# Designing a minibinder against TusC

A glutamate sits on a helix of the sulfurtransferase complex subunit TusC from Cellvibrionaceae, beside a β-strand rich in valine and leucine. A 65-residue minibinder is modelled against this site. All structures here are computed, and every effect on binding comes from a calculated interface score rather than an experiment.

Target sequence: MRRQLLFINRHSPYGESVARDALDAVMTAAAYDQHISLLFLDDGVFQLLVGQAPGSIAQKSLGASLPALPLYEVEDIYVHLGSLQARGLSPEDLILESVTLLDDAAVQALRARQDHILSF

Starting binder: MIIVKLKRKGRSITYISNEPPEGKTAEEILENALKEIGLGEIEDLEYEIVKKEEDLFIIEAEFLN

Co-folded model of the target and the binder:
Amino acid sequence: MRRQLLFINRHSPYGESVARDALDAVMTAAAYDQHISLLFLDDGVFQLLVGQAPGSIAQKSLGASLPALPLYEVEDIYVHLGSLQARGLSPEDLILESVTLLDDAAVQALRARQDHILSF
Amino acid sequence: MIIVKLKRKGRSITYISNEPPEGKTAEEILENALKEIGLGEIEDLEYEIVKKEEDLFIIEAEFLN
């Protein structure tokens, strides 16, 4: 049976390996035919910015890998609107060509539909 | 549930709110979505109601530039 898994990315890509670890976990779960939803909230929204600061190979690899996720059948990718607002970010600043924004209630509904939630 | 799909400059932004749509007009929904997202004005877009039901309202819009 396919399980519904939600991966929550909460951390900035800068100075930390947590963002890469989260992506690796997502790709592993996708390889085992689980239904994957990915949510960016809090400082995790910085992982999606165009022109992320250079100086880390991990950060360069992250910027290339995130837009490619739909090619690996990870297509349910969401961004918390409140997190963008709190940081003064526009959805048009993100590296994704198609952005799906959730308000607070939609985030809670998304969480409620999942069999497992993994927060990074 | 309210779903607003906005197209601008070849990119798309989908706003999903779990608010009940009952009693709201398309213009009210669009104005709120634009305010929440921080994009444009309703006068700058054309829109189409894709679905309007008691518990689901879907609007597609495109900015005129």
């Amino acid at each position: 049976m396919r399980r519904q898994l939600l991966f929550i990315n909460r951390h900035s890509p800068y100075g930390e390996s947590v963002a890469r670890d989260a992506l690796d976990a997502v790709m592993t779960a996708a390889a085992y035919d689980q239904h994957i939803s990915l949510l960016f909230l809090d400082d995790g929204v910085f992982q999606l910015l165009v022109g992320q600061a250079p100086g880390s190979i991990a950060q360069k690899s992250l910027g290339a890998s995130l837009p490619a996720l739909p090619l690996y059948e990870v297509e349910d990718i969401y961004v918390h609107l409140g997190s963008l607002q709190a940081r003064g970010l526009s959805p048009e600043d993100l590296i994704l060509e198609s952005v799906t924004l959730l308000d607070d209630a939609a985030v809670q509904a998304l969480r409620a539909r999942q069999d497992h939630i993994l927060s990074f | 549930m309210i779903i607003v799909k906005l197209k601008r400059k070849g990119r798309s932004i989908t706003y999903i709110s779990n608010e009940p749509p009952e009693g709201k007009t398309a213009e009210e929904i669009l104005e709120n979505a634009l305010k929440e997202i921080g994009l444009g004005e309703i006068e700058d877009l054309e829109y189409e109601i894709v679905k309007k039901e008691e518990d689901l309202f879907i609007i597609e819009a495109e900015f005129l530039n």

The binder's second strand pairs with the target's backbone from E97 to D103, and neighbouring residues reach target L81, Q85, P91 and the glutamate, E92. Each trial alters the current lead, initially the starting binder, and is compared with it. Substitutions are always in the binder.

## R11→Q

Binder R11, on the pairing strand, hydrogen-bonds to the backbone of target E92, L94 and L96. What does glutamine do here?

Computed binding holds level, and the lead stands. Q11 bonds to the backbone of P91 and L96 and lies against E97 and V99, while binder L39 leaves E92. The new contacts may offset those lost.

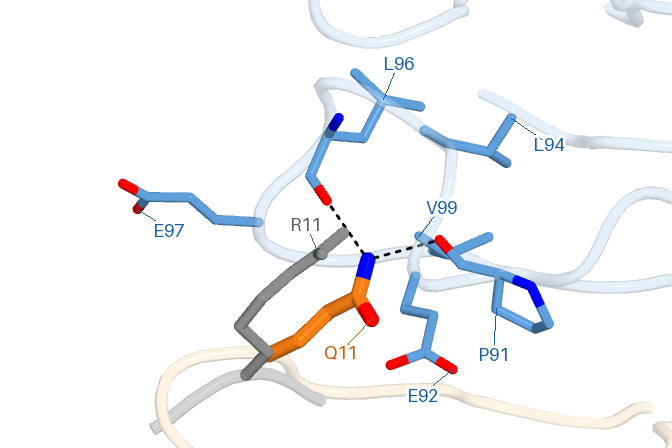
R11→Q near target P91, E92, L94 and L96, with the old side chain gray, the new one orange and target residues blue. The close-ups each come from a single predicted structure, whose polar contacts are dashed; only those that persist from model to model count as bonds in the text.

## E36→F

Binder E36, on the first helix, makes a backbone hydrogen bond to target Q85. How does phenylalanine fare?

Computed binding goes down sharply, and no reliable pose emerges. A backbone bond needs no particular side chain, so the contacts leave this unexplained.

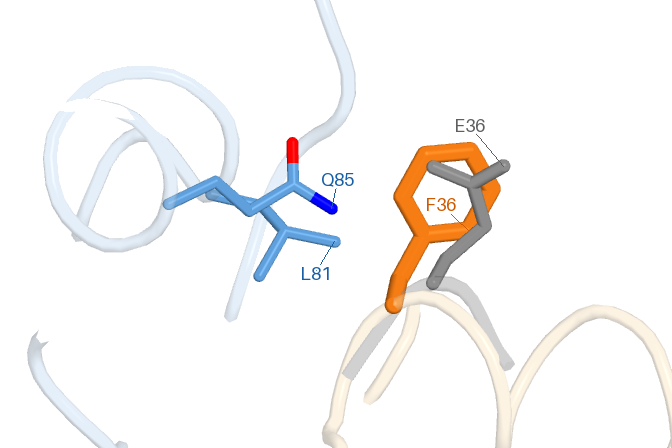
E36→F, laid onto the earlier pose, near target L81 and Q85.

## I16→A

Binder I16 rests on target T100 and L102 and pairs its backbone with L101 and D103. What happens with alanine?

The variant is far inferior by the score. The backbone bonds survive but the side-chain packing disappears, suggesting that strand pairing needs hydrophobic support here.

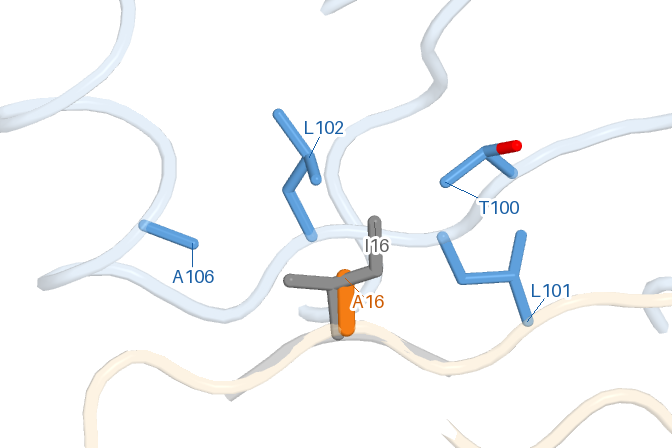
I16→A beside target T100, L101 and L102.

## S12→N/I16→A

Binder S12 pairs with target E97 and V99 and hydrogen-bonds to S98. What if it becomes asparagine while alanine again replaces I16 over T100 and L102?

Computed binding goes down, though less than with I16→A alone. N12 keeps serine's bonds and adds packing against S98, and binder I13 gains V99. Asparagine seems to offset part of alanine's cost.

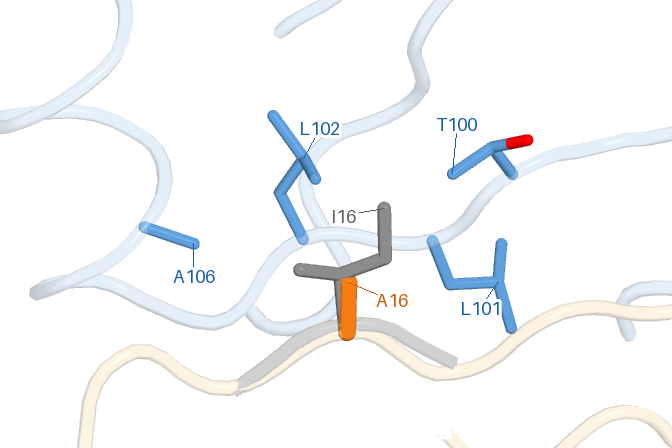
I16→A, from the paired substitution, beside target T100 and L102.

## Y15→R/I37→A

Binder Y15 touches target L81, and helix residue I37 touches P91 and L101. How do arginine and alanine compare?

The design is much less likely to bind, by the model, and its placement is uncertain. Both changes plausibly weaken a hydrophobic patch, but their shares cannot be separated.

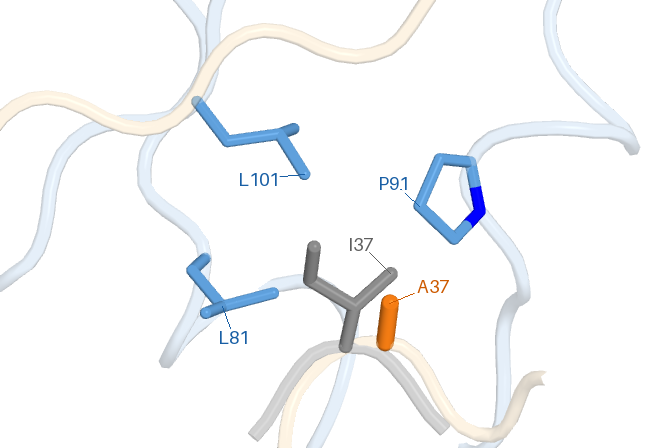
I37→A, laid onto the earlier pose, near target L81, P91 and L101.

## I16→L

What if binder I16, over target T100 and L102, becomes its isomer leucine?

Computed binding is essentially unchanged, so isoleucine stays. L16 retains the packing and both backbone partners, suggesting that hydrophobic bulk matters more than where it branches.

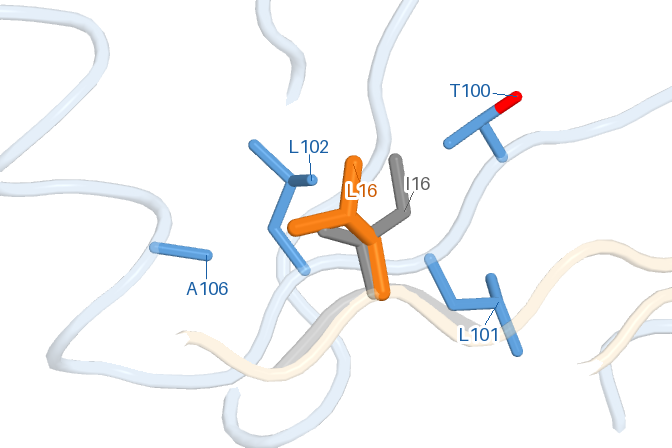
I16→L beside target T100 and L102.

## R11→H

How does histidine do in place of binder R11, which reaches the backbone of target E92, L94 and L96?

Computed binding goes down steeply, with no dependable pose. Glutamine is tolerated, so lost charge is an unlikely cause. The short, rigid ring may fit less well than a flexible chain.

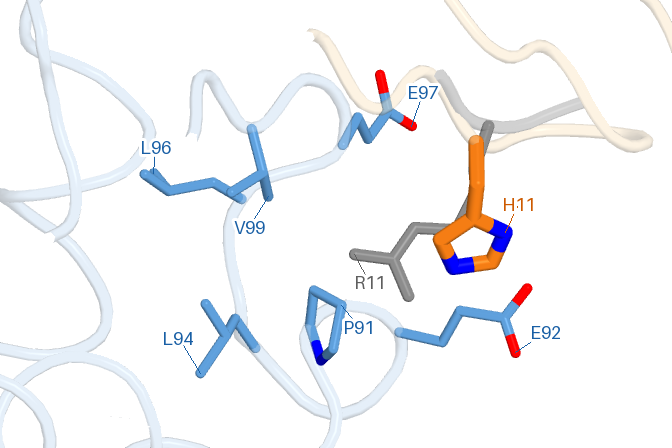
R11→H near target E92, L94 and L96.

## L39→K

Binder L39, in a loop, leans on target E92. What follows from putting lysine beside that acid?

The variant is markedly inferior by the score and cannot be placed confidently. Opposite charges offer no guarantee, and leucine may also help hold the binder's own fold together.

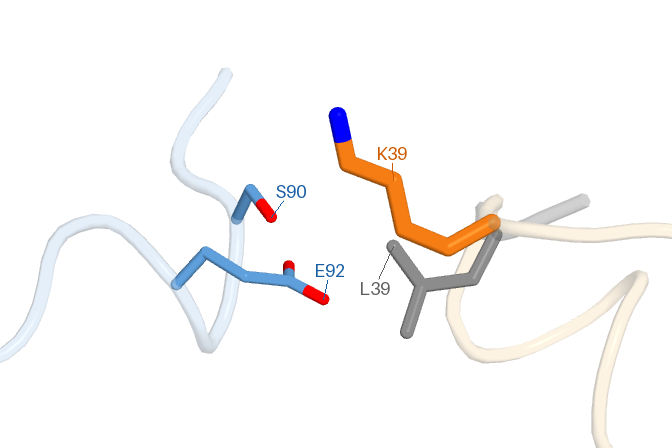
L39→K near target S90 and E92.

## S12→V/T14→L

Binder S12 pairs with target E97 and V99 and bonds to S98, while T14 pairs with V99 and L101 and touches T100. What do valine and leucine bring?

Computed binding goes down a long way, and the pose is unresolved. Both substitutions remove hydroxyls facing polar S98 and T100, and either could be responsible.

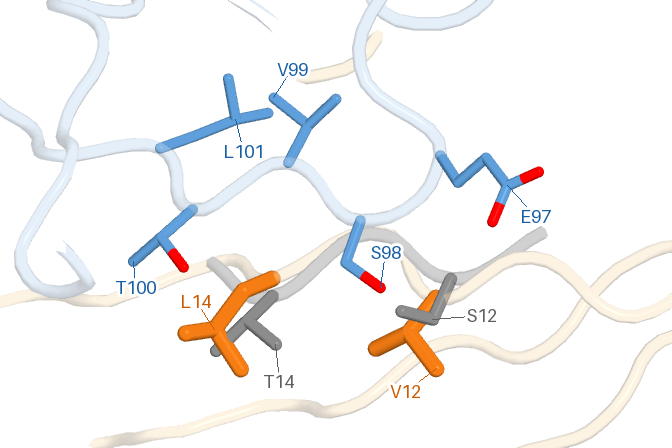
S12→V/T14→L, laid onto the earlier pose, along target E97 to L101.

## T14→Y/I37→M

Binder T14 meets target T100, and I37 meets P91 and L101. How do tyrosine and methionine perform?

This pair is far less likely to bind, by the model, which finds no convincing pose. Tyrosine may crowd the paired strands, or methionine may disturb the helix's packing.

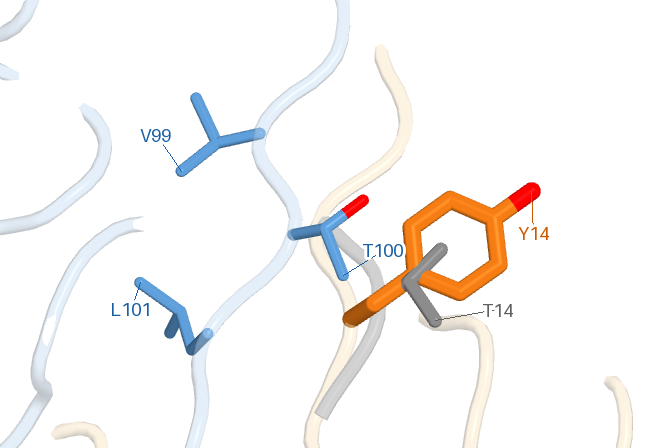
T14→Y, laid onto the earlier pose, beside target V99, T100 and L101.

## S17→D/E36→Q

Binder S17 hydrogen-bonds to target D103, and E36 has its backbone bond to Q85. What about aspartate and glutamine?

Computed binding goes down heavily, leaving the pose in doubt. Repulsion between D17 and target D103 is plausible, although neither substitution is tested alone.

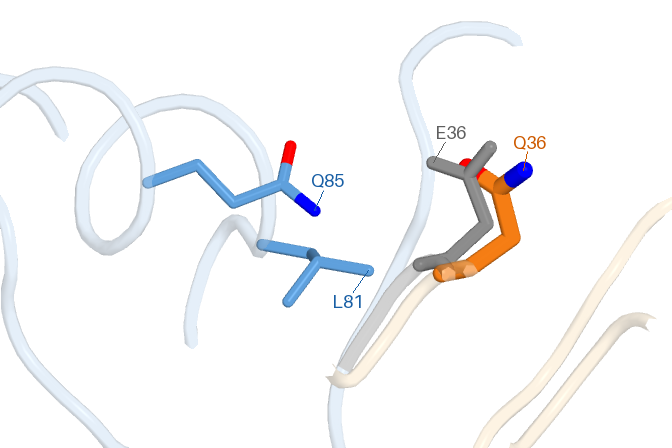
E36→Q near target L81 and Q85.

## I16→G/N18→D

Binder I16 covers target T100 and L102, and loop residue N18 touches A105. What results from glycine and aspartate?

The design is greatly inferior by the score, without a trustworthy pose. Glycine removes even more side chain than alanine and favors strands poorly, but aspartate may contribute too.

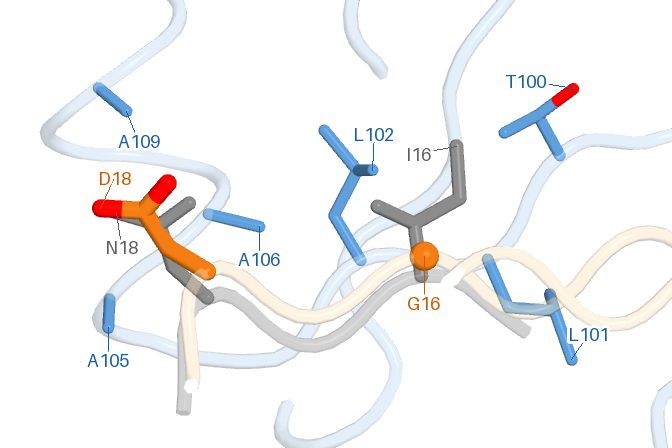
I16→G/N18→D near target T100, L102 and A105.

## R11→M/I13→Y

Binder R11 bonds to the backbone of target E92, L94 and L96, while I13 contacts P91 and L101. How do methionine and tyrosine fare?

The pair is about as likely to bind, by the model, and is not kept. M11 rests on E97, and Y13 spreads across P91, E92 and V99. Packing may make up for the missing hydrogen bonds.

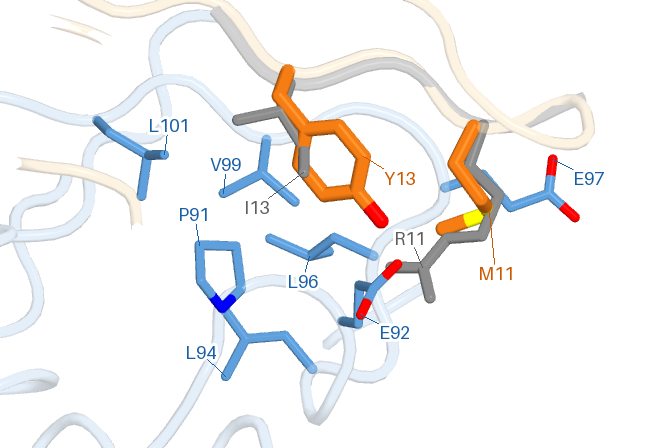
R11→M/I13→Y near target P91, E92, E97 and V99.

## T14→S

Binder T14 pairs with target V99 and L101 and touches T100. What does trimming it to serine do?

Computed binding barely moves, and threonine stays. S14 preserves all those contacts, so the methyl group appears dispensable.

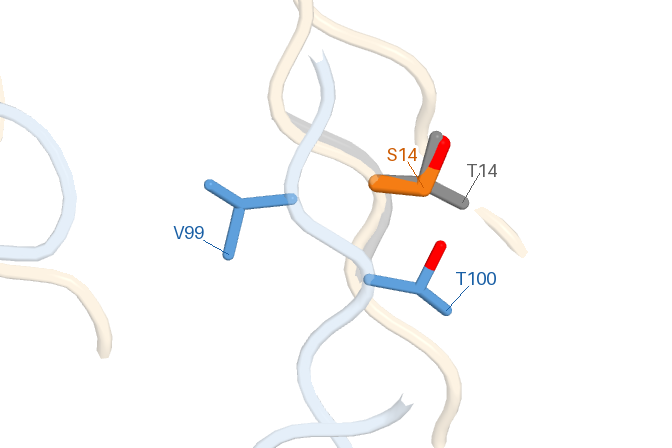
T14→S beside target V99 and T100.

## R8→Y/I16→M

Binder R8, on the first strand, forms a salt bridge with target E92, and I16 sits on T100 and L102. What happens with tyrosine and methionine?

Computed binding goes down drastically, and no firm pose is found. Tyrosine cannot form the salt bridge, but methionine's fit may also be at fault.

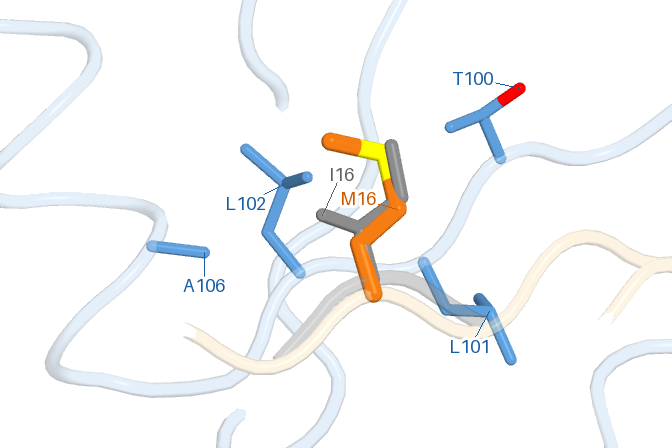
I16→M, laid onto the earlier pose, beside target T100 and L102.

## N18→A

Binder N18, just past the pairing strand, touches target A105. How does alanine compare?

Computed binding goes up, and this becomes the current lead. A18 contacts both A105 and A106, probably because a small nonpolar group suits this alanine-lined helix surface.

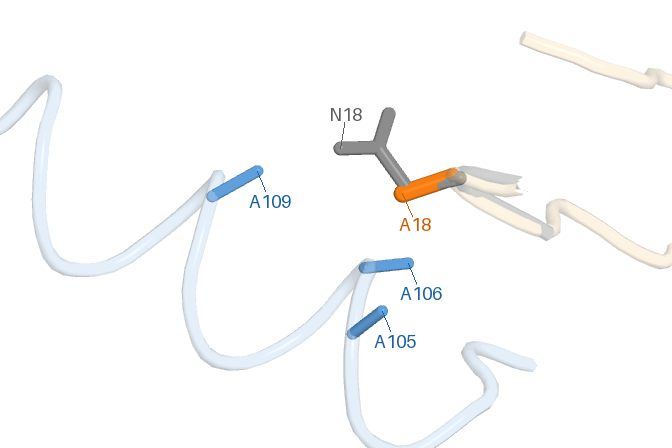
N18→A near target A105, A106 and A109.

## S12→N/E36→R

Binder S12 bonds to target E97, S98 and V99, and E36 to Q85. What do asparagine and arginine do alongside A18?

The variant is superior by the score, and both substitutions join the current lead. N12 adds packing on S98, R36 keeps the backbone bond to Q85, and binder I37 loses its hold on P91 and L101. Asparagine's earlier showing with I16→A hints at a contribution, but this trial cannot divide the credit.

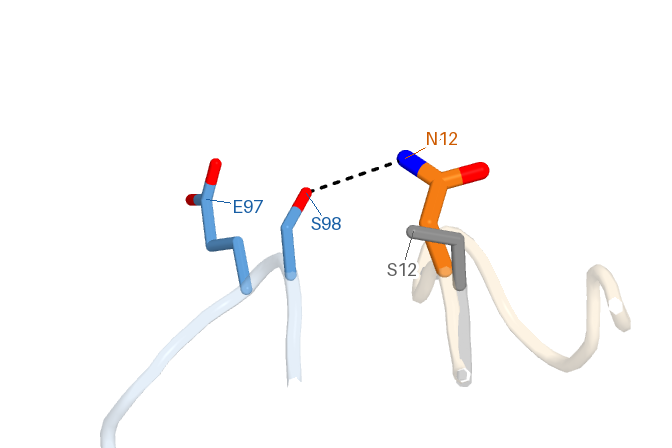
S12→N beside target E97 and S98.

## R8→K

What if lysine replaces binder R8, the salt-bridge partner of target E92?

Computed binding stays much the same, and arginine remains. K8 keeps the bridge and also lies against E92, so either positive side chain seems to serve.

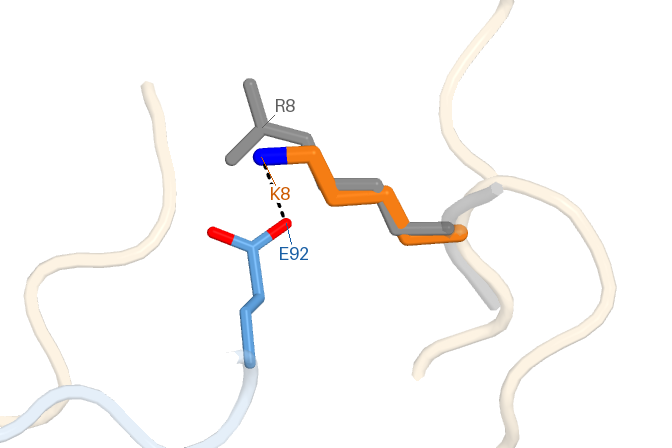
R8→K beside target E92.

## I37→V/L56→E

Binder I37 now only grazes target L81, Q85 and L101, and L56, on the fourth strand, has no lasting target contact. How do valine and glutamate fare?

The design is much less likely to bind, by the model, and is set aside. The pose shifts and V37 meets target F46. Binder R11 loses its bonds to L94 and L96, and N12 its bond to S98. Either substitution might act through the binder's fold.

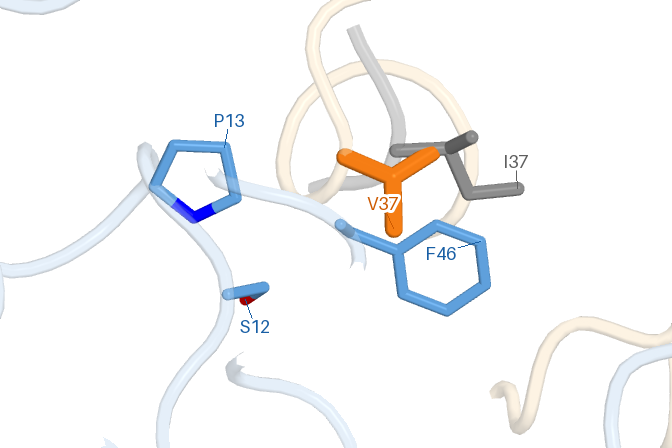
I37→V, with the old binder laid onto the new pose, near target S12, P13 and F46.

## What the predictions favor

The best design carries S12→N/N18→A/E36→R. It is far superior to the start by the score, with a confidently predicted interface.

Final binder: MIIVKLKRKGRNITYISAEPPEGKTAEEILENALKRIGLGEIEDLEYEIVKKEEDLFIIEAEFLN

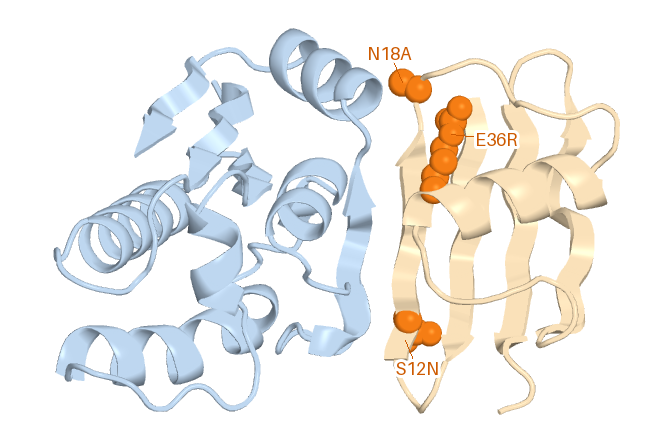
The final complex, with the target pale blue, the binder pale orange and side chains differing from the start as orange spheres.

The predictions favor a binder strand, positions 12 to 16, paired with target E97 to D103. Position 16 needs hydrophobic bulk, isoleucine or leucine, over target T100 and L102. Polar residues suit the positions facing S98 and T100, with asparagine at 12 and threonine or serine at 14. Binder S17 bonds to target D103, and alanine at 18 fits against A105 and A106.

Around target E92, the model favors arginine or lysine at 8, a flexible side chain at 11 and leucine at 39. Binder I13 and Y15 cover target L81, P91 and L101, while R36 meets Q85 through a backbone bond.

The predictions argue against alanine at 16, histidine at 11, phenylalanine at 36 and lysine at 39. Larger hydrophobic groups at 14, aspartate at 17 and replacements for I37 are also suspect, though each is seen only in paired substitutions.